# Editing a minibinder along a charged phosphatase surface

The starting design was an 89-residue helical minibinder, modelled against a Ppx/GppA phosphatase N-terminal domain-containing protein from Comamonadaceae. Its second helix lay across the target's helices and supplied most of the contacts. All structures and binding effects described here were computed, not measured.

Target sequence: MPTTAPAPLSADDAGALYAALQAGPLAGTPVTTLRIGSTQTTLASGDGPQARLLRSLPIGARATAALCFAQQPPTSAELEAAIARVEDAVMPVRALLPEASMLFTADAGIRQVALAAGLEAQPEMQLTLDAVERTFERLVAWTEGRLAGEDDLPQEPAFAATLLILRETMQHLGFSAVVVRSDAVV

Starting binder sequence: MRTELEKALYPFQDSRPVRRASRLFRRAAFRLKDAKRRGEDTRELSREVLDKAANFAEEVLEYAEETGDPETARLIIKRAREKVRRVIR

Modelled complex:
Amino acid sequence: MPTTAPAPLSADDAGALYAALQAGPLAGTPVTTLRIGSTQTTLASGDGPQARLLRSLPIGARATAALCFAQQPPTSAELEAAIARVEDAVMPVRALLPEASMLFTADAGIRQVALAAGLEAQPEMQLTLDAVERTFERLVAWTEGRLAGEDDLPQEPAFAATLLILRETMQHLGFSAVVVRSDAVV
Amino acid sequence: MRTELEKALYPFQDSRPVRRASRLFRRAAFRLKDAKRRGEDTRELSREVLDKAANFAEEVLEYAEETGDPETARLIIKRAREKVRRVIR
């Protein structure tokens, strides 16, 4: 076959963020990057200049909300169905990841989760799984009619789906925190 | 990093009822931990942890019967009892 120039890697922010991190002070460190898009969730992972894993999963914030959430707030059954769908997509990825890596994202939706969790807005925020869990409990309370009226949890279906996908990803893939970057590409 | 319970549960991961019961058990444990952190009354949340652990054990035993794997069920239930003791203490 004729020689071809390497195609530009994906327009996906996960791959671009991975490359940026491996071009900086974290070069050689195991790093995983995550983007929860509208229809796909993308992970890039590795410890070298090229990601060993670049994988798109068929789950996304808007698609999950559209497929699973008919009610506002979603019912508990709708939330359970969404969780099961996300688990099915995410659980097989664990075997493809290194034993441990740092998790990064530049995703605006995940930044919204960090702000809803009460983190101060900063260029780089550390969102722990504990904070994600506390935010998820507020979502569950909302689905059950128990959320306090003054609670400012975002009520958009895509927010609920982003939060759910993030929580299941961190839980099943073994991440205790995600570093949320909000530089120029957020 | 998977917990000892998560490791033990791996052979039963195909069962959606077991996964759901495991998720509810984890949620109850988290709520109890959170209430302790806030200095709130934990009696009702402790009851919920016990309730969800019992339901989890039931789903595990049903799946073990379906698949003919009582050894895996024994280990899972052992790890679940250990988790209950740590969380409730």
């Amino acid at each position: 076959m004729p020689t071809t120039a390497p195609a530009p890697l994906s327009a996906d922010d996960a791959g671009a963020l991975y490359a940026a991190l491996q071009a900086g002070p974290l070069a050689g460190t195991p790093v995983t990057t995550l983007r929860i898009g509208s229809t796909q969730t993308t992970l890039a992972s590795g410890d070298g200049p090229q990601a060993r894993l670049l994988r798109s999963l068929p789950i996304g914030a808007r698609a999950t909300a559209a497929l699973c959430f008919a009610q506002q707030p979603p019912t508990s059954a709708e939330l359970e169905a969404a969780i099961a769908r996300v688990e099915d997509a995410v659980m097989p990825v664990r075997a493809l990841l290194p034993e441990a890596s740092m998790l990064f994202t530049a995703d605006a939706g995940i930044r919204q989760v960090a702000l809803a969790a009460g983190l101060e807005a900063q260029p780089e925020m550390q969102l722990t799984l504990d904070a994600v869990e506390r935010t998820f409990e507020r979502l569950v309370a909302w689905t059950e009619g128990r959320l306090a009226g003054e609670d400012d949890l975002p009520q958009e279906p895509a927010f609920a789906a982003t939060l759910l996908i993030l929580r299941e990803t961190m839980q099943h893939l073994g991440f205790s925190a995600v570093v949320v970057r909000s530089d120029a590409v957020v | 990093m998977r917990t000892e319970l998560e490791k033990a549960l791996y052979p039963f991961q195909d069962s959606r009822p077991v996964r759901r019961a495991s998720r509810l058990f984890r949620r109850a444990a988290f709520r109890l931990k959170d209430a302790k952190r806030r200095g709130e009354d934990t009696r009702e949340l402790s009851r919920e942890v016990l309730d969800k652990a019992a339901n989890f054990a039931e789903e595990v035993l049903e799946y073990a019967e379906e698949t003919g794997d009582p050894e895996t069920a024994r280990l899972i239930i052992k790890r679940a009892r250990e988790k209950v003791r740590r969380v409730i203490r």

Along binder helix 2, Arg16, Arg19, Arg20 and Arg23 formed salt bridges with an acidic patch made of target Glu80, Glu87 and Asp88. Farther on, binder Arg27, Phe30 and Arg31 gathered around target Glu137. Binder helix 1 touched target Met91 and Gln171, and the binder's N-terminal loop lay beside target Arg94.

Each variant was made from, and compared with, the best design so far, called the baseline.

## Helix 2 beside target Arg134

The first variant carried p.Asp34Glu in binder helix 2, where the aspartate only grazed target Arg134. The modelled interface improved, and the edit was kept. Glu34 rested against Arg134 and formed a salt bridge with it. Glutamate has the same charge as aspartate and one more methylene group, so the gain probably came from reach.

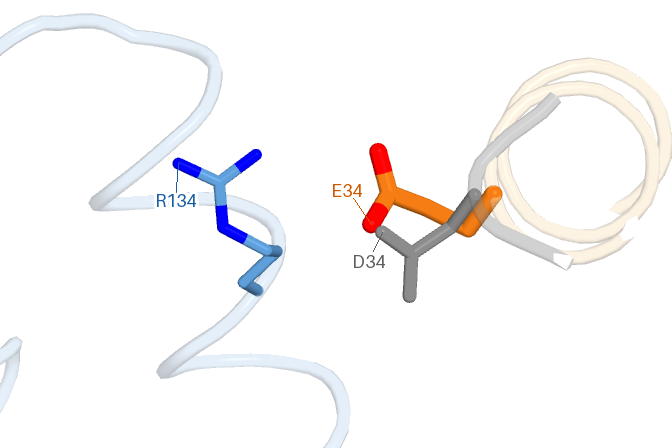
Binder edit p.Asp34Glu beside target Arg134, with the old side chain in gray, the new one in orange and the target residue in blue. In every panel, a dashed line is a polar contact in that particular model; only those that persist from model to model count as bonds in the text.

One helical turn away, p.Phe30Thr replaced a ring that lay against target Asp130, Glu133, Arg134 and Glu137. Predicted affinity fell sharply, and Phe30 stayed. The variant could not be placed reliably on the target, so its contacts were unknown. Charged side chains have hydrocarbon stems that can make a bed for a ring, and threonine was probably too small to cover them.

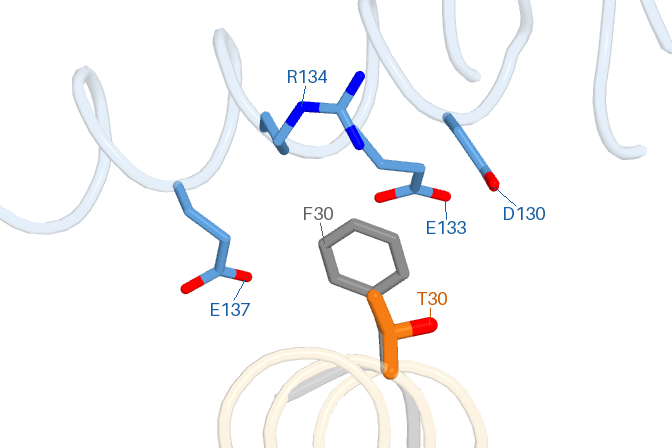
Binder edit p.Phe30Thr, overlaid on the baseline's pose, with target Asp130, Glu133, Arg134 and Glu137.

## The N-terminal loop and target Arg94

The next variant combined p.Met1Arg and p.Arg2Phe in the binder's opening loop. Met1 had brushed target Glu99, Ala100, Gly174 and Ser176, while Arg2 lay against target Arg94, another positive charge. The pair brought a large predicted gain, and both edits entered the baseline.

Arg1 made a backbone-to-backbone hydrogen bond with target Gly174, and Phe2 settled against target Arg94, His172, Leu173 and Gly174. Exchanging charge repulsion for nonpolar packing was a plausible explanation, although this variant could not divide the credit between the edits.

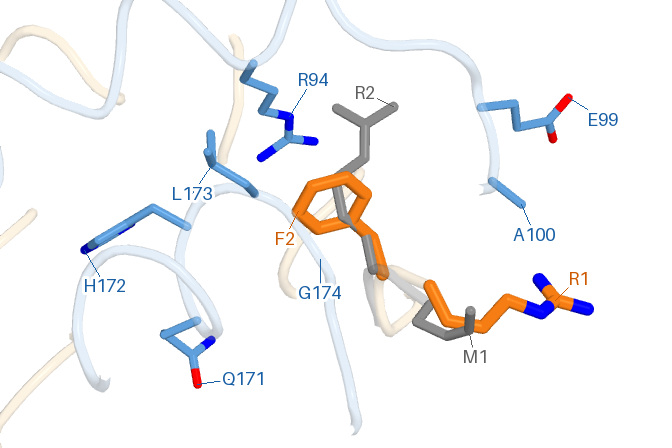
Binder edits p.Met1Arg and p.Arg2Phe with target Arg94, Glu99, Ala100 and Gln171 through Gly174.

Another pair joined p.Phe2Trp with p.Lys7Asp in binder helix 1. Phe2 occupied the site just described, and Lys7 made only glancing contact with target Arg94. Predicted affinity was essentially unchanged, so neither edit was kept.

Trp2 lay against target Arg94, Leu173 and Gly174 and hydrogen-bonded to the backbone of His172, while Asp7 formed a salt bridge with Arg94. Elsewhere, binder Arg23 gained packing against target Glu87, binder Arg26 paired with target Glu168, and binder Arg19 left target Met91. The new polar contacts may only have repaid the cost of shedding water, or the edits may have offset each other.

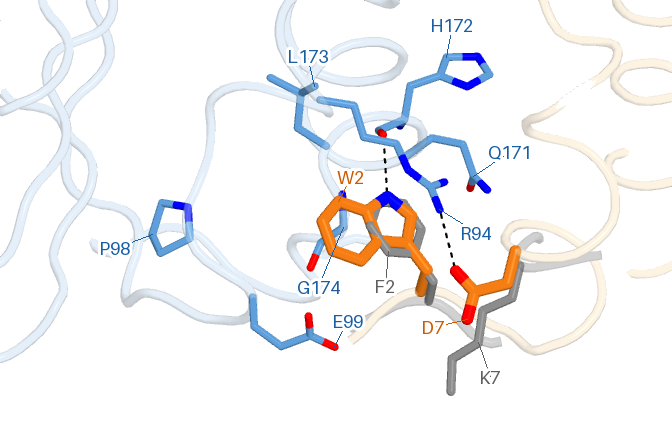
Binder edits p.Phe2Trp and p.Lys7Asp with target Arg94, Pro98, Glu99 and Gln171 through Gly174.

The same two binder residues beside target Arg94 were then changed by p.Phe2Leu and p.Lys7Arg. The combination was computed to be about neutral, and the baseline stood. Leu2 touched the same target residues as the ring had, and Arg7 found no lasting partner. Binder Arg1 gained a salt bridge to target Glu99, and binder Glu6 a hydrogen bond to target His172, with no evident net benefit. Leucine seemed able to stand in for phenylalanine, though the second edit clouded that reading.

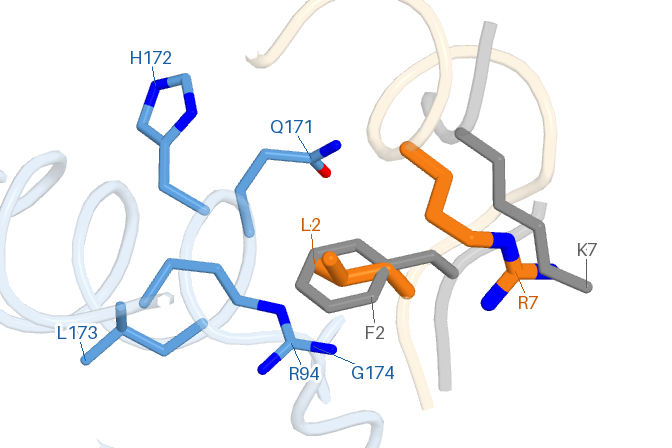
Binder edits p.Phe2Leu and p.Lys7Arg with target Arg94 and Gln171 through Gly174.

## Around target Glu137, Arg94 and Met91

In binder helix 2, p.Arg27Met replaced an arginine that leaned on target Glu137 and formed a salt bridge with it, but also sat near the positive target Arg146. The modelled interface neither improved nor deteriorated appreciably, and Arg27 was retained. Met27 only skimmed target Glu137, Val140 and Arg167. Removing an attraction and a repulsion together may have left the balance where it was.

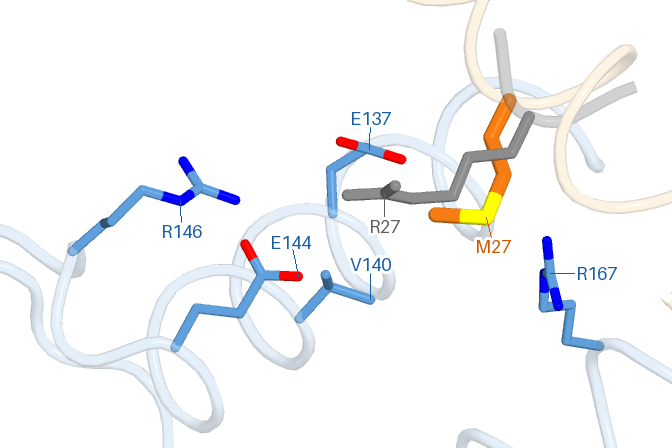
Binder edit p.Arg27Met with target Glu137, Val140, Glu144, Arg146 and Arg167.

The loop edit p.Phe2Leu was next made alone, replacing the ring against target Arg94, His172, Leu173 and Gly174. Predicted affinity held roughly steady, and the baseline kept Phe2. Leu2 preserved that packing except at His172, which now hydrogen-bonded with binder Glu6. The site apparently accepted a sizeable hydrophobic side chain whether or not it was aromatic.

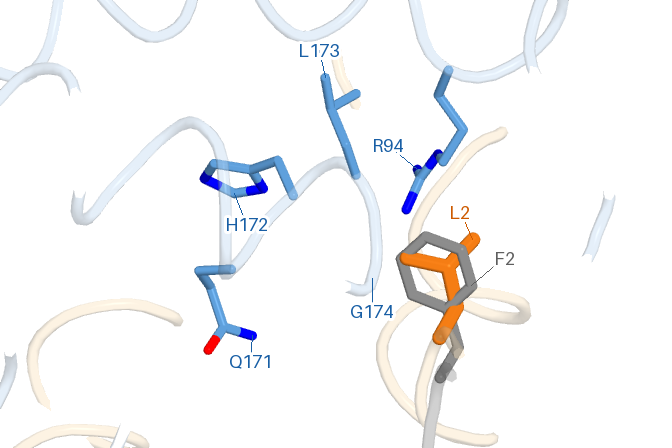
Binder edit p.Phe2Leu with target Arg94 and Gln171 through Gly174.

In binder helix 1, p.Gln13Met changed a residue resting on target Met91. The edit was predicted to strengthen binding and was carried forward. Met13 rested on the same partner, while binder Arg19 lost its contact with Met91. A nonpolar thioether probably suited the target's methionine better than a polar amide of similar length, improving the contact without adding a partner.

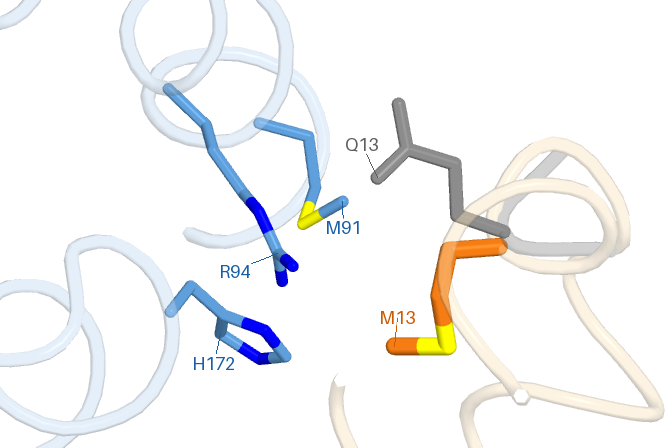
Binder edit p.Gln13Met with target Met91, Arg94 and His172.

Back on binder helix 2, p.Arg31Tyr replaced an arginine lying against target Glu137. The result was a large predicted loss, and the edit was dropped. Tyr31 still packed against Glu137 and hydrogen-bonded to it. Other contacts shifted too: binder Lys7 gained a salt bridge with target Glu99, while binder Phe2 lost touch with target His172. Removing a positive charge beside Glu137 may have been costly, but the contacts did not explain the size of the loss.

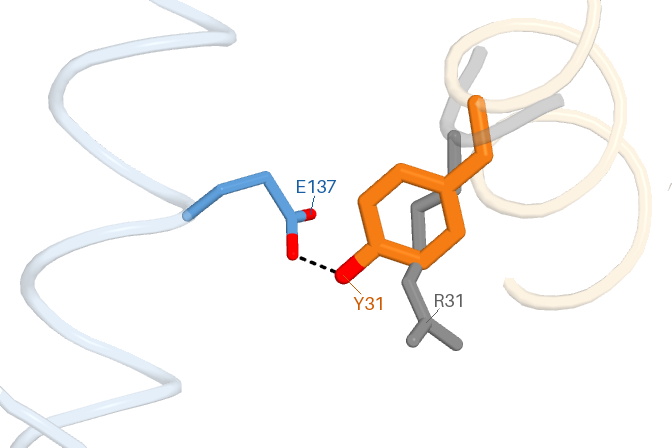
Binder edit p.Arg31Tyr with target Glu137.

## Helix 4 and the N-terminal loop

The edit p.Pro70Leu fell in binder helix 4, where the proline had no persistent contact with the target. Predicted affinity rose, and Leu70 joined the baseline. The leucine had no steady target partner either, so direct contacts offered no explanation. Proline lacks the backbone amide hydrogen used in helical hydrogen bonds, whereas leucine favors helices, so the edit may have steadied the binder's own fold.

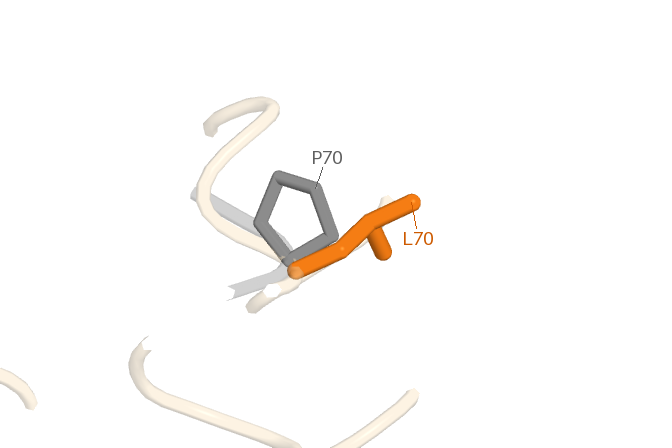
Binder edit p.Pro70Leu, with no target residue near enough to be drawn.

With p.Phe2Arg, the starting residue returned in place of the ring that lay against target Arg94, His172, Leu173 and Gly174. This was computed to be strongly unfavorable, and Phe2 remained. Arg2 touched Arg94 and Gly174 and hydrogen-bonded to the target backbone at His172 and Leu173, but again put a positive charge beside Arg94. Repulsion and poorer nonpolar packing probably outweighed those bonds. Because binder Arg1 was still present, this variant showed that position 2 mattered to the prediction on its own.

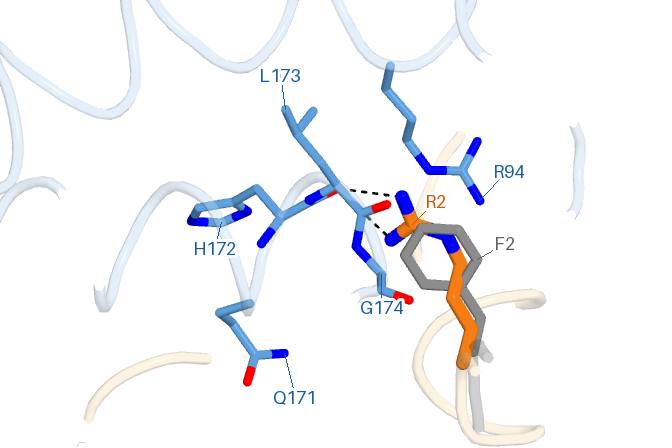
Binder edit p.Phe2Arg with target Arg94 and Gln171 through Gly174.

## Helix 2 from target Glu80 to Glu137

The edit p.Arg20Glu reversed the charge of a binder residue that lay against target Glu80 and formed a salt bridge with it. The modelled interface deteriorated, so Arg20 stayed. Glu20 made no sustained contact with the target. The likely cause was the lost salt bridge, together with a negative charge now facing an acidic patch.

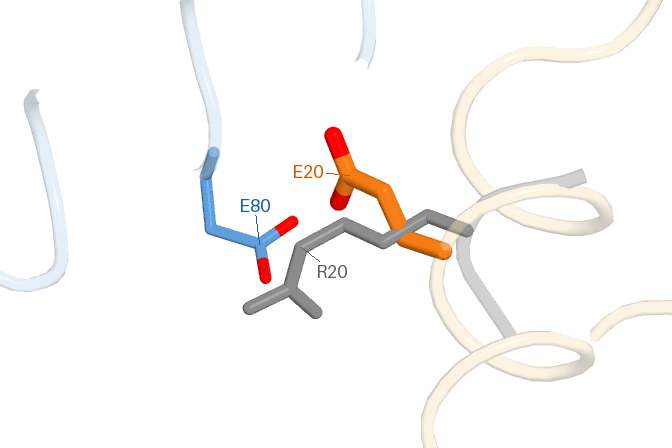
Binder edit p.Arg20Glu with target Glu80.

Next, p.Phe30Asp put a short acidic side chain where the binder's ring had covered target Asp130, Glu133, Arg134 and Glu137. It was predicted to weaken binding greatly and was discarded. Asp30 held no steady contact. Although some contacts appeared elsewhere, the salt bridges from binder Lys33 to target Asp130 and from binder Glu34 to target Arg134 disappeared. Lost packing probably loosened this stretch of helix, and the surrounding acids may have added repulsion.

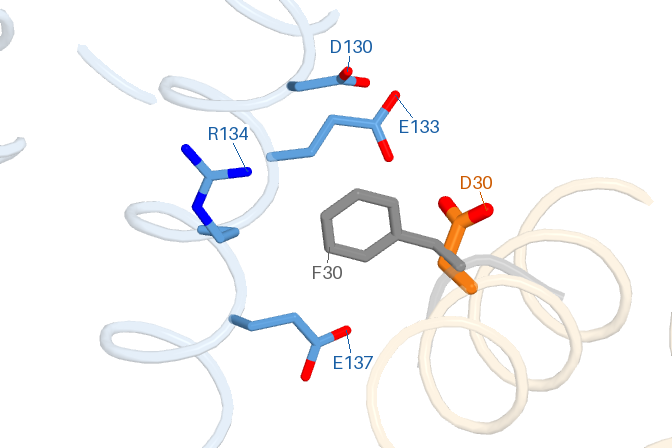
Binder edit p.Phe30Asp with target Asp130, Glu133, Arg134 and Glu137.

Farther along the helix, p.Arg37Glu reversed a positive binder charge that sat close to target Arg134. There was no clear predicted gain or loss, and the baseline was unchanged. Glu37 formed no lasting contact with the target. This position may have been too exposed to water for either charge to matter much.

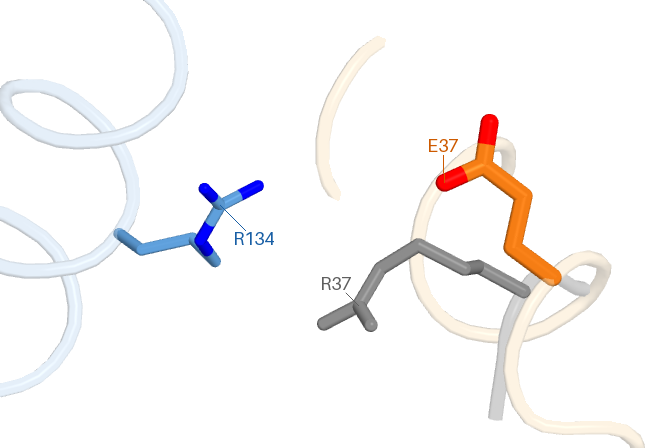
Binder edit p.Arg37Glu with target Arg134.

The edit p.Phe30Asn substituted a neutral amide for the binder's ring against target Asp130, Glu133, Arg134 and Glu137. Predicted affinity fell steeply, and Phe30 was kept. Asn30 merely brushed Glu133, binder Arg31 stopped packing against target Glu137, and binder Lys33 lost its salt bridge to target Asp130. Threonine, aspartate and asparagine had all brought large predicted losses, which pointed to the missing nonpolar bulk, more than to charge, as the shared cause.

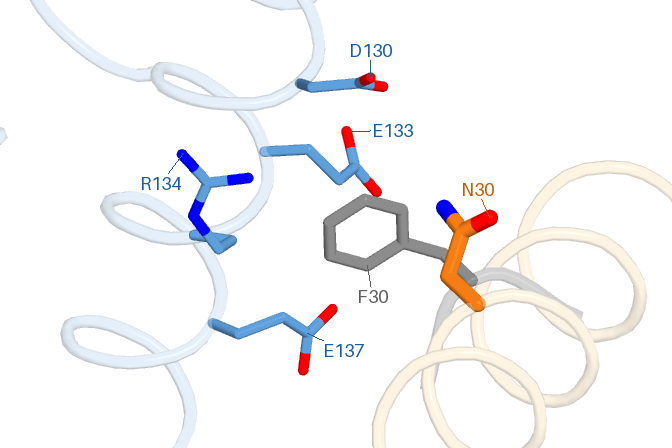
Binder edit p.Phe30Asn with target Asp130, Glu133, Arg134 and Glu137.

## The whole interface

The best design carried p.Met1Arg, p.Arg2Phe, p.Gln13Met, p.Asp34Glu and p.Pro70Leu. Its interface was modelled with confidence, and its predicted gain over the start was large.

Final binder sequence: RFTELEKALYPFMDSRPVRRASRLFRRAAFRLKEAKRRGEDTRELSREVLDKAANFAEEVLEYAEETGDLETARLIIKRAREKVRRVIR

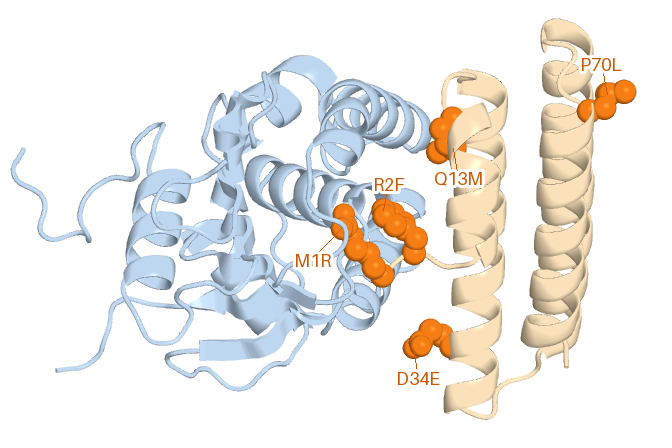
The final complex, with the target in pale blue, the binder in pale orange and the side chains that differ from the start as orange spheres.

Against this target, the predictions favored hydrophobic anchors set among complementary charges. Binder position 30 did best with phenylalanine across target Asp130, Glu133, Arg134 and Glu137, although no other large hydrophobic residue was tried there. Binder position 2 called for a bulky, uncharged side chain beside target Arg94 and Leu173, with phenylalanine and leucine about equal. Methionine was preferred to glutamine at binder position 13, against target Met91, and leucine to proline at binder position 70, away from the interface.

Around the anchors, the favored design kept its arginines facing target Glu80, Glu87 and Asp88, though only binder Arg20 was tested among them. It also had binder Arg31 beside target Glu137 and binder Glu34 reaching target Arg134, while binder positions 27 and 37 tolerated the edits tried. The predictions argued against giving the binder a small polar residue at 30, arginine at 2, glutamate at 20 or tyrosine at 31, even where the replacement offered new hydrogen bonds.